The target is PurS, a phosphoribosylformylglycinamidine synthase subunit from Actinomycetes.

Target sequence: MPVPVAAAGKLLDVRCPSPGASTTTEEQHVARVVVEVMPKAEILDPQGQAITGALSRLGFAGVTDVRQGKRFELEVDGSVGDEELEKIAESLLANTVIEDWAIRRIDGDA

Starting nanobody, numbered sequentially along the chain: QVQLVESGGGLVQAEGSLRLSCLVSGDTSIIAPVGWYRQAPGKQREFVARITSSGRTEYADSVRGRFTISKDNSKKTLYLQMGSLQPEDTAVYYCRLGAFPEYWGQGTQVTVSS

In silico complex, binder last:
């Protein structure tokens, strides 16, 4: 036999979803995350090297180095923490043998 | 703006030990590997060691087994414990954060005498 709940018929909240206490409010805030990926400082960038050589042949002697990278812009909800972002960068966005990455959160509500 | 400030360099005898520190200040919301590089006179700057925010480490072959990178998140400080030092370890040691923009410290001189 179930024991009735004495307080105004509310069950001890086990059955109620908690929309006021849920993370719904946090998920309404879309955050922007930028991941910038560059060749490691100790690694030559083959595409940048090719561009540097072409610039020299075209007469732009003042450009002595070119390095190329990637910028990824992610929109995430509040459930995505720093550790998960690092895993994304390391496993999918950067080749960590030859590239470094950097993650920053950007204030998107301005 | 992130600032990196190295300290702990100096003169040490061969086979000695030294601990370098790198204090990270300013906008510390950046999540990136942090590491140590070094440059001897007349040579290109070379990688020494790197650590991720999760604690995964990577070392150049020339220092593996002798150097240990670590961090103290509460002090915002990166460390390089250098043991079994040799004259070829003589260099200016730099702390680095990020990929782009990249941040470098001013460097700290390590001199290993024989």
């Amino acid at each position: 036999m179930p024991v009735p709940v004495a307080a105004a018929g509310k069950l001890l909240d086990v059955r109620c979803p908690s929309p006021g206490a849920s993370t719904t409010t946090e998920e309404q805030h879309v955050a922007r995350v930028v991941v910038e990926v560059m060749p490691k400082a100790e690694i030559l960038d083959p595409q940048g090297q090719a561009i540097t050589g072409a610039l020299s042949r075209l007469g732009f002697a003042g450009v002595t180095d070119v390095r190329q990278g990637k910028r990824f812009e992610l929109e995430v909800d509040g459930s995505v923490g720093d550790e998960e972002l690092e895993k994304i960068a390391e496993s999918l966005l950067a080749n960590t043998v030859i590239e470094d990455w950097a993650i920053r959160r950007i204030d998107g509500d301005a | 703006q992130v600032q990196l400030v190295e300290s702990g360099g100096g003169l040490v005898q061969a086979e000695g030990s030294l601990r370098l520190s790198c204090l990270v200040s300013g906008d510390t919301s950046i999540i990136a590997p942090v590491g140590w590089y070094r440059q001897a006179p007349g040579k290109q700057r070379e990688f020494v060691a790197r650590i991720t925010s999760s604690g995964r480490t990577e070392y150049a072959d020339s220092v593996r087994g002798r150097f240990t990178i670590s961090k103290d998140n509460s002090k915002k400080t990166l460390y390089l414990q250098m043991g079994s030092l040799q004259p070829e370890d003589t260099a200016v040691y730099y702390c680095r954060l990020g990929a782009f923009p990249e941040y470098w410290g001013q460097g700290t001189q390590v001199t290993v005498s024989s």

Every structure here is computed rather than measured, as is every verdict on whether binding rises, falls or holds.

Problem: True or false: P33E+R50Y strengthens the starting nanobody's predicted binding.

Solution: False; predicted binding weakens, and the start remains the running best. In the binder's CDR1 loop, Pro33 rests against target Trp101, whereas Glu33 brings a negative charge near target Asp100. In CDR2, Tyr50 cannot replace Arg50's salt bridges to target Glu42 and Asp100. The binder shifts, and its framework Tyr37 leaves target Ala41 and Glu42. Both mutations probably suit this acidic patch poorly.

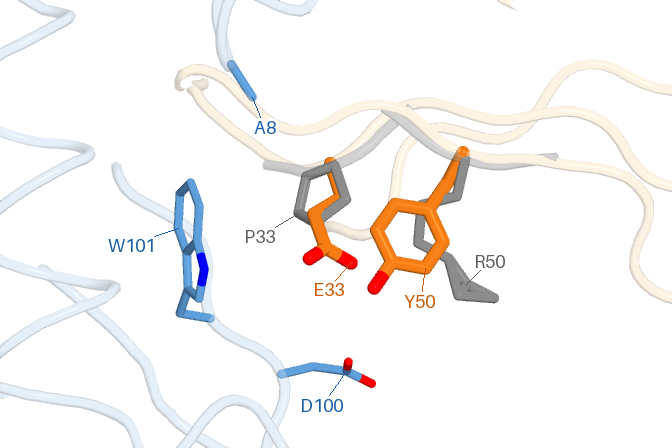
P33E+R50Y near target Asp100 and Trp101, with the old binder overlaid on the new pose, old side chains gray, new ones orange and target residues blue. Dashes in these pictures mark polar contacts in a single prediction; the description keeps to bonds found in a majority of the models.

Problem: If we make A99P+F100V, do we lose affinity?

Solution: No, predicted affinity is about the same, and the pair is not adopted. In CDR3, Pro99 keeps alanine's contacts with target Met38, Asp100 and Trp101, while Val100 keeps phenylalanine's with target Glu36 and Met38. Although the pose moves, this surface seems to accept other nonpolar shapes.

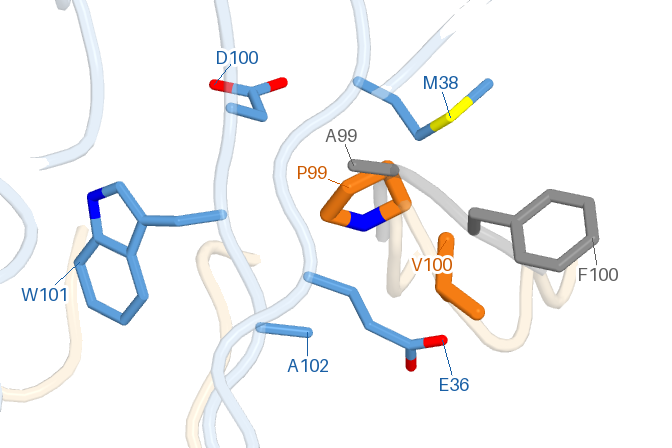
A99P+F100V beside target Glu36, Met38, Asp100 and Trp101.

Problem: Would R50Y+R96Y be a gain or a loss for binding?

Solution: A predicted loss. Binder Arg50 and CDR3's Arg96 both pair with target Asp100, and Arg50 also with target Glu42. In the shifted complex, Tyr50 only grazes target Lys40 and Tyr96 finds no lasting partner. Neutral rings appear to be poor substitutes for these positive charges.

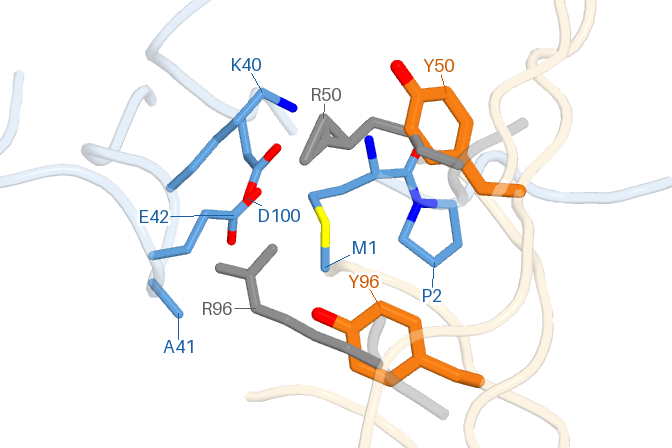
R50Y+R96Y with target Lys40, Ala41, Glu42 and Asp100.

Problem: Sort T52P+S53R into one of three bins: stronger binder, weaker binder, or no change.

Solution: Weaker binder, as modelled. CDR2's Thr52 and Ser53 both hydrogen-bond to target Glu86. Those bonds disappear, although Arg53 forms a salt bridge there and reaches target Trp101. Pro52 hardly meets the target, the pose changes, and binder Arg56 loses its salt bridge to target Glu90. The new charge pair apparently cannot repay these costs.

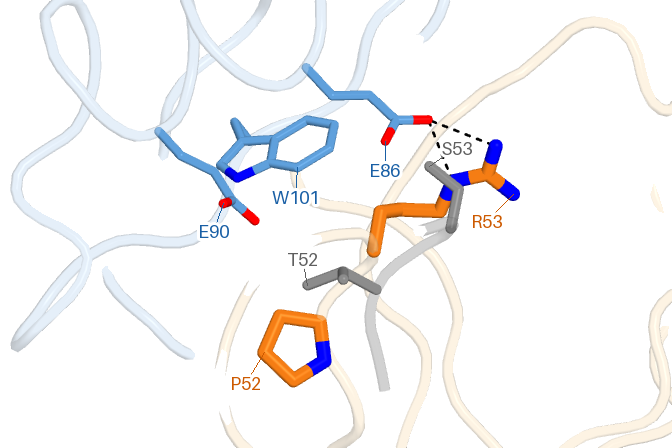
T52P+S53R near target Glu86, Glu90 and Trp101.

Problem: What is the expected binding outcome of A32F+R56H relative to the running best?

Solution: Likely much impaired. Beforehand, binder Ala32 lies against target Ala102 and binder Arg56 pairs with target Glu90. The variant cannot be placed reliably, so its contacts are unknown. Crowding by phenylalanine and the loss of charge with histidine are both plausible causes.

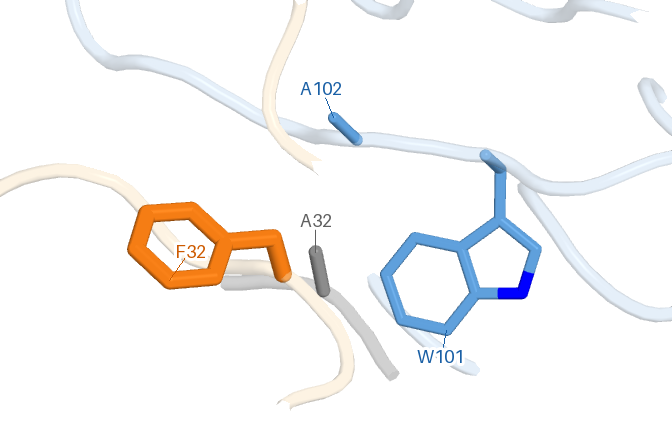
A32F with target Trp101 and Ala102.

Problem: True or false: R50I+A99P strengthens binding to the target.

Solution: False; predicted binding is far weaker, and no trustworthy arrangement of the complex emerges. Isoleucine cannot make Arg50's salt bridges to target Glu42 and Asp100. Since binder Pro99 is tolerated alongside Val100, suspicion falls on R50I, though it is not tested alone.

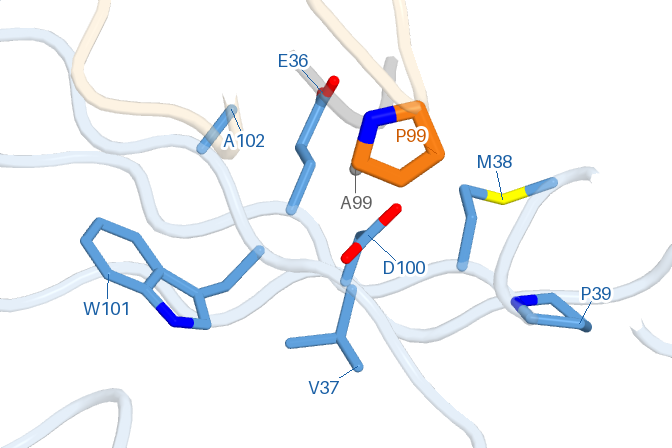
A99P overlaid on the earlier design's pose, near target Met38, Asp100 and Trp101.

Problem: If we make I30L+T52V, do we lose affinity?

Solution: No, we gain predicted affinity, and this design becomes the running best. Binder Ile30 leans on target Arg104, while Leu30 only brushes that strand. Binder Val52 gives up threonine's hydrogen bond to target Glu86 and settles against target Trp101. Covering that ring with a similarly sized nonpolar side chain may be the benefit, but either mutation could contribute.

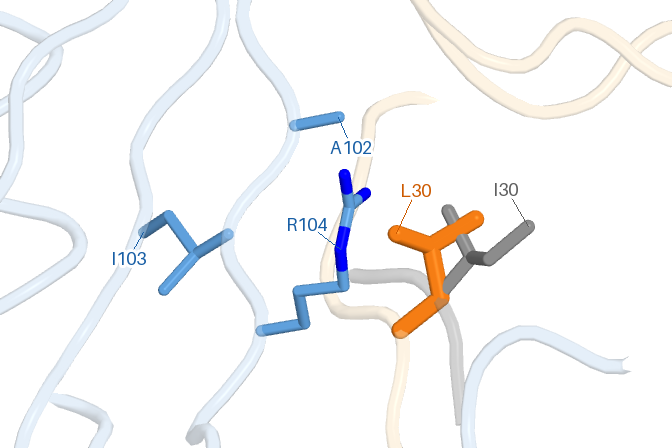
I30L beside target Ala102, Ile103 and Arg104.

Problem: Would I31T+R50Q be a gain or a loss for binding?

Solution: A large computed loss. CDR1's Ile31 nestles against target Asp82 and Trp101; Thr31 touches target Glu86 instead, keeping the backbone hydrogen bond to target Ile103. Binder Gln50 holds neither of arginine's acidic partners, and binder Tyr37 disengages as the pose moves. Lost nonpolar contact and lost charge may both matter.

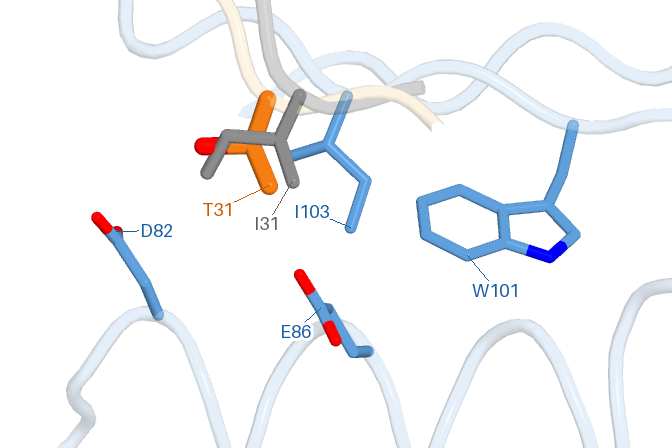
I31T among target Asp82, Glu86, Trp101 and Ile103.

Problem: Which bin takes R50V+R96S: stronger binder, weaker binder, or no change?

Solution: A much weaker binder, by prediction. Neither short, neutral replacement keeps a stable contact, so the salt bridges to target Glu42 and Asp100 vanish. The binder repositions, its Ile31 leaving target Trp101, which suggests that the arginines help seat the wider interface.

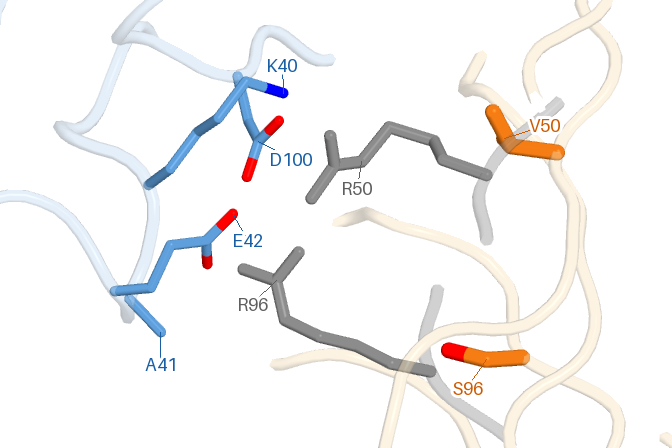
R50V+R96S with target Lys40, Ala41, Glu42 and Asp100.

Problem: What is the expected binding outcome of P33I+S53N relative to the running best?

Solution: Likely improved, so both mutations join I30L+T52V in the running best. Binder Ile33 keeps proline's contact with target Trp101 and adds target Asp100. Binder Asn53 preserves serine's hydrogen bonds to target Glu86, and neighbouring binder Ser54 gains another. Fuller packing and extra bonding plausibly outweigh binder Ala32's lost contact with target Ala102.

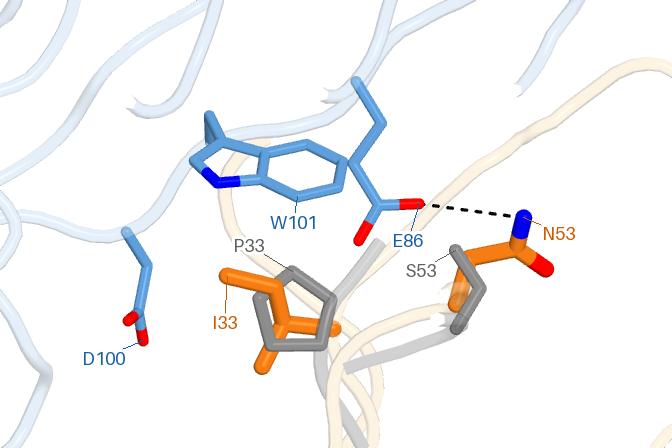
P33I+S53N beside target Glu86, Asp100 and Trp101.

Problem: True or false: I31E+F100L strengthens binding to the target.

Solution: False; modelled binding drops sharply. Binder Leu100 retains phenylalanine's contacts with target Glu36 and Met38. Binder Glu31 still meets target Trp101, but loses isoleucine's packing against target Asp82 and Ile103 and puts a negative charge near target Asp82 and Glu86. Repulsion seems the likeliest explanation, although the mutations are not separated.

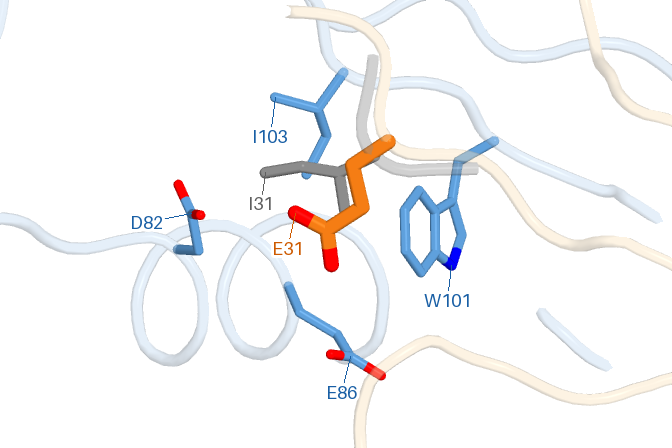
I31E among target Asp82, Glu86, Trp101 and Ile103.

Problem: If we make I31L+I33W, do we lose affinity?

Solution: Yes, predicted affinity falls. Both binder isoleucines touch target Trp101, and neither replacement does. Leu31 retains target Asp82 and Ile103, and Trp33 gains a hydrogen bond to target Asp100, but binder Tyr37 loses its packing. Shape seems to matter here as well as hydrophobicity.

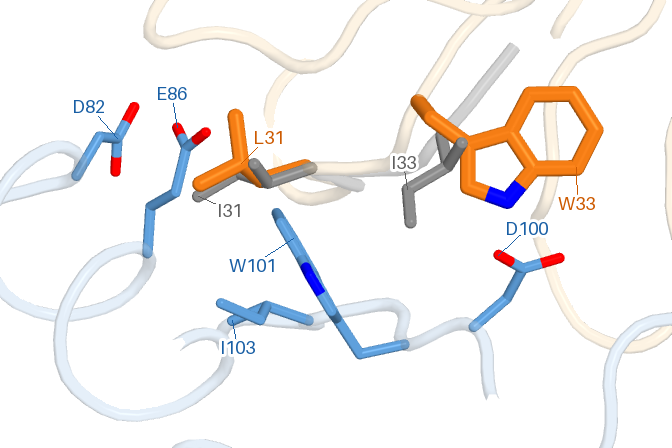
I31L+I33W with target Asp82, Asp100, Trp101 and Ile103.

Problem: Would I33P+V52T be a gain or a loss for binding?

Solution: A predicted loss. Both positions revert to their starting residues: Pro33 gives up target Asp100, and Thr52 trades target Trp101 for a hydrogen bond to target Glu86. Binder Ala99 also loses its backbone bond to target Trp101. Because binder Leu30 and Asn53 remain, this supports the value of Ile33 and Val52 as a pair, without dividing the credit.

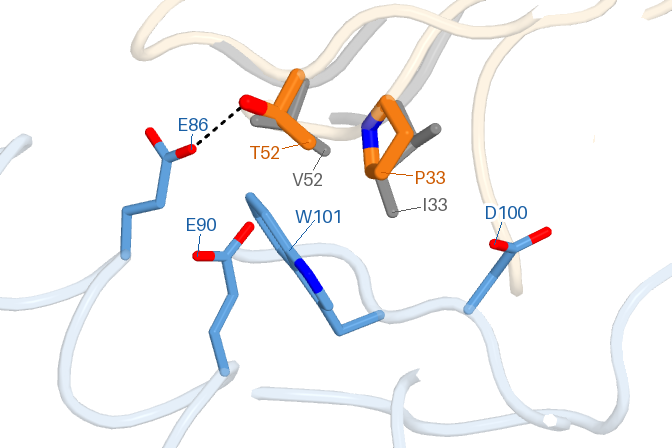
I33P+V52T near target Glu86, Asp100 and Trp101.

Problem: Sort N53G+R96Y into one of three bins: stronger binder, weaker binder, or no change.

Solution: Weaker binder, as computed. Binder Gly53 keeps the backbone hydrogen bond to target Glu86 but has no side chain to supply asparagine's. Binder Tyr96 loses arginine's hold on target Ala41 and Asp100. A new salt bridge from binder Asp27 to target Arg104 apparently does not compensate.

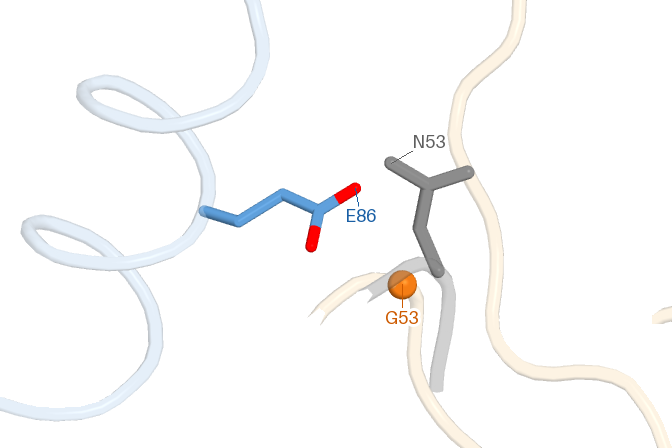
N53G beside target Glu86.

Problem: What is the expected binding outcome of R96Q+P101V relative to the running best?

Solution: Likely severely impaired. Binder position 101 stays peripheral, skimming target Arg104 as proline and target Arg67 as valine. Binder Gln96 loses the contact with target Ala41 and the salt bridge to target Asp100. The missing charge is the clearer suspect, though removing proline could also loosen CDR3.

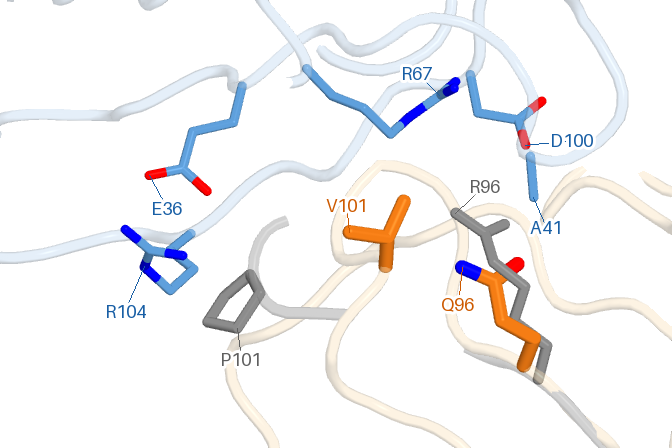
R96Q+P101V with target Ala41, Arg67, Asp100 and Arg104.

Problem: True or false: L30T+N53T strengthens binding to the target.

Solution: False; predicted binding gets weaker. Binder Thr30, like leucine, makes only glancing contact with target Ala102 through Arg104. Binder Thr53 loses both of asparagine's hydrogen bonds to target Glu86. Threonine can donate such bonds, so its branched shape may fit this loop poorly.

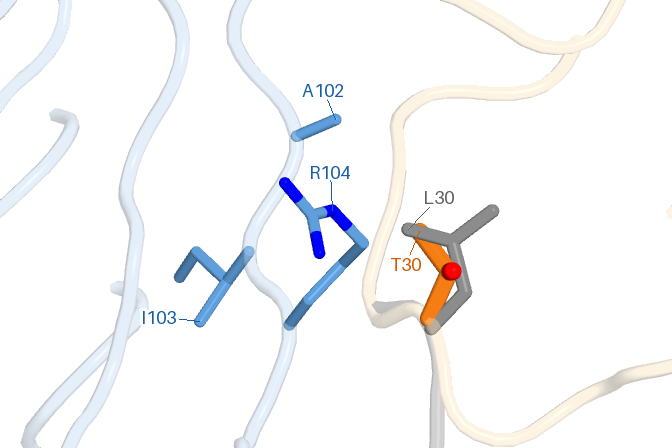
L30T beside target Ala102, Ile103 and Arg104.

Problem: If we make I31P+F100M, do we lose affinity?

Solution: Yes, computed affinity falls steeply, and the complex is too uncertain to read contacts from. Proline lacks a backbone amide hydrogen, so it could break binder Ile31's backbone pairing with target Ile103. Methionine might also alter binder Phe100's packing against target Glu36 and Met38.

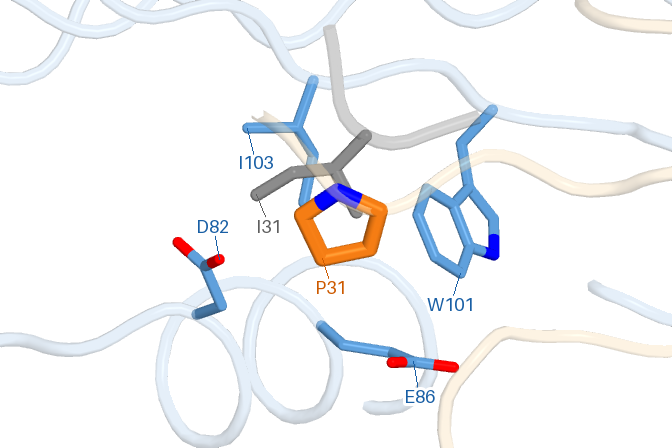
I31P with target Asp82, Glu86, Trp101 and Ile103.

Problem: Would R56Y+G98W be a gain or a loss for binding?

Solution: A large predicted loss. Binder Tyr56 forfeits the salt bridge to target Glu90. In CDR3, Gly98 scarcely meets target Trp101 and Ala102, whereas Trp98 presses on target Asp100. The binder shifts, and its Ile31, Ile33 and Tyr37 each lose a contact, perhaps because the large ring lacks room.

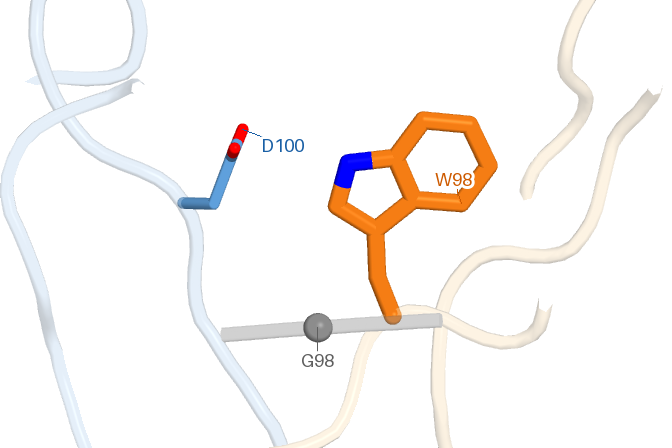
G98W beside target Asp100.

Problem: Which bin takes L30M+I31G: stronger binder, weaker binder, or no change?

Solution: Weaker binder, by prediction. Binder Gly31 keeps the backbone bond to target Ile103 but none of isoleucine's packing. Binder Met30, more engaged than leucine, takes over target Asp82 and Ile103 but not Trp101. CDR2 also loses hydrogen bonds to target Glu86, so the compensation looks incomplete.

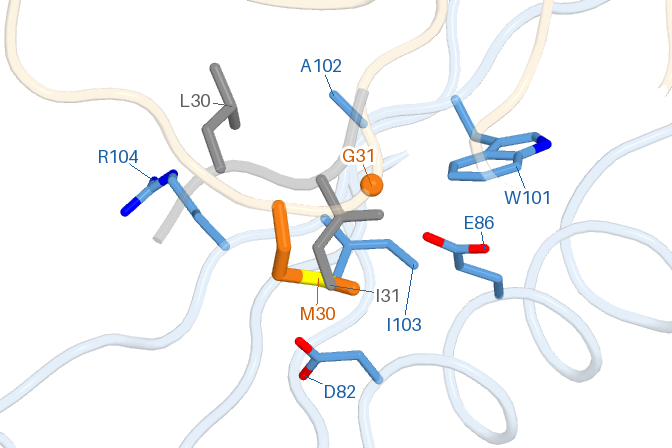
L30M+I31G near target Asp82, Glu86, Trp101 and Ile103.

The best design overall carries I30L+P33I+T52V+S53N and is predicted to bind better than the start, with a confidently modelled interface.

Final sequence: QVQLVESGGGLVQAEGSLRLSCLVSGDTSLIAIVGWYRQAPGKQREFVARIVNSGRTEYADSVRGRFTISKDNSKKTLYLQMGSLQPEDTAVYYCRLGAFPEYWGQGTQVTVSS

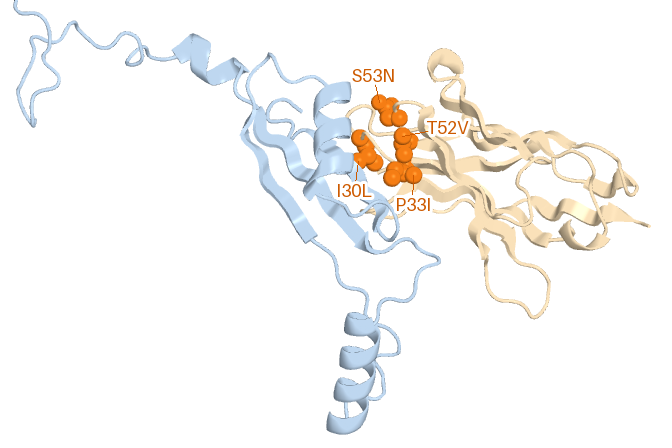
The whole final complex, with the target pale blue, the binder pale orange and the side chains that differ from the start as orange spheres.

The predictions favor a binder that surrounds target Trp101 with branched nonpolar side chains: Ile31, Ile33 and Val52. Backbone hydrogen bonds from binder Ile31 and Ala99 fasten the same target strand at Ile103 and Trp101. Binder Phe100 covers target Glu36 and Met38, where valine is also tolerated alongside binder Pro99.

Around that centre, they favor complementary charges and hydrogen bonds. Binder Arg50 pairs with target Glu42 and Asp100, binder Arg96 with target Asp100, binder Arg56 with target Glu90, and binder Glu58 with target Lys40. The binder's small polar Asn53 and Ser54 hold target Glu86, while its aromatic Tyr37 and Phe47 rest against target Glu42.

Every design that replaces one of those three arginines or Ile31 is predicted to bind more weakly, though always with a second mutation present. With the same caution, the predictions argue against acidic residues at binder positions 31 and 33, bulky rings at 32, 33 and 98, and proline at 31 or 52.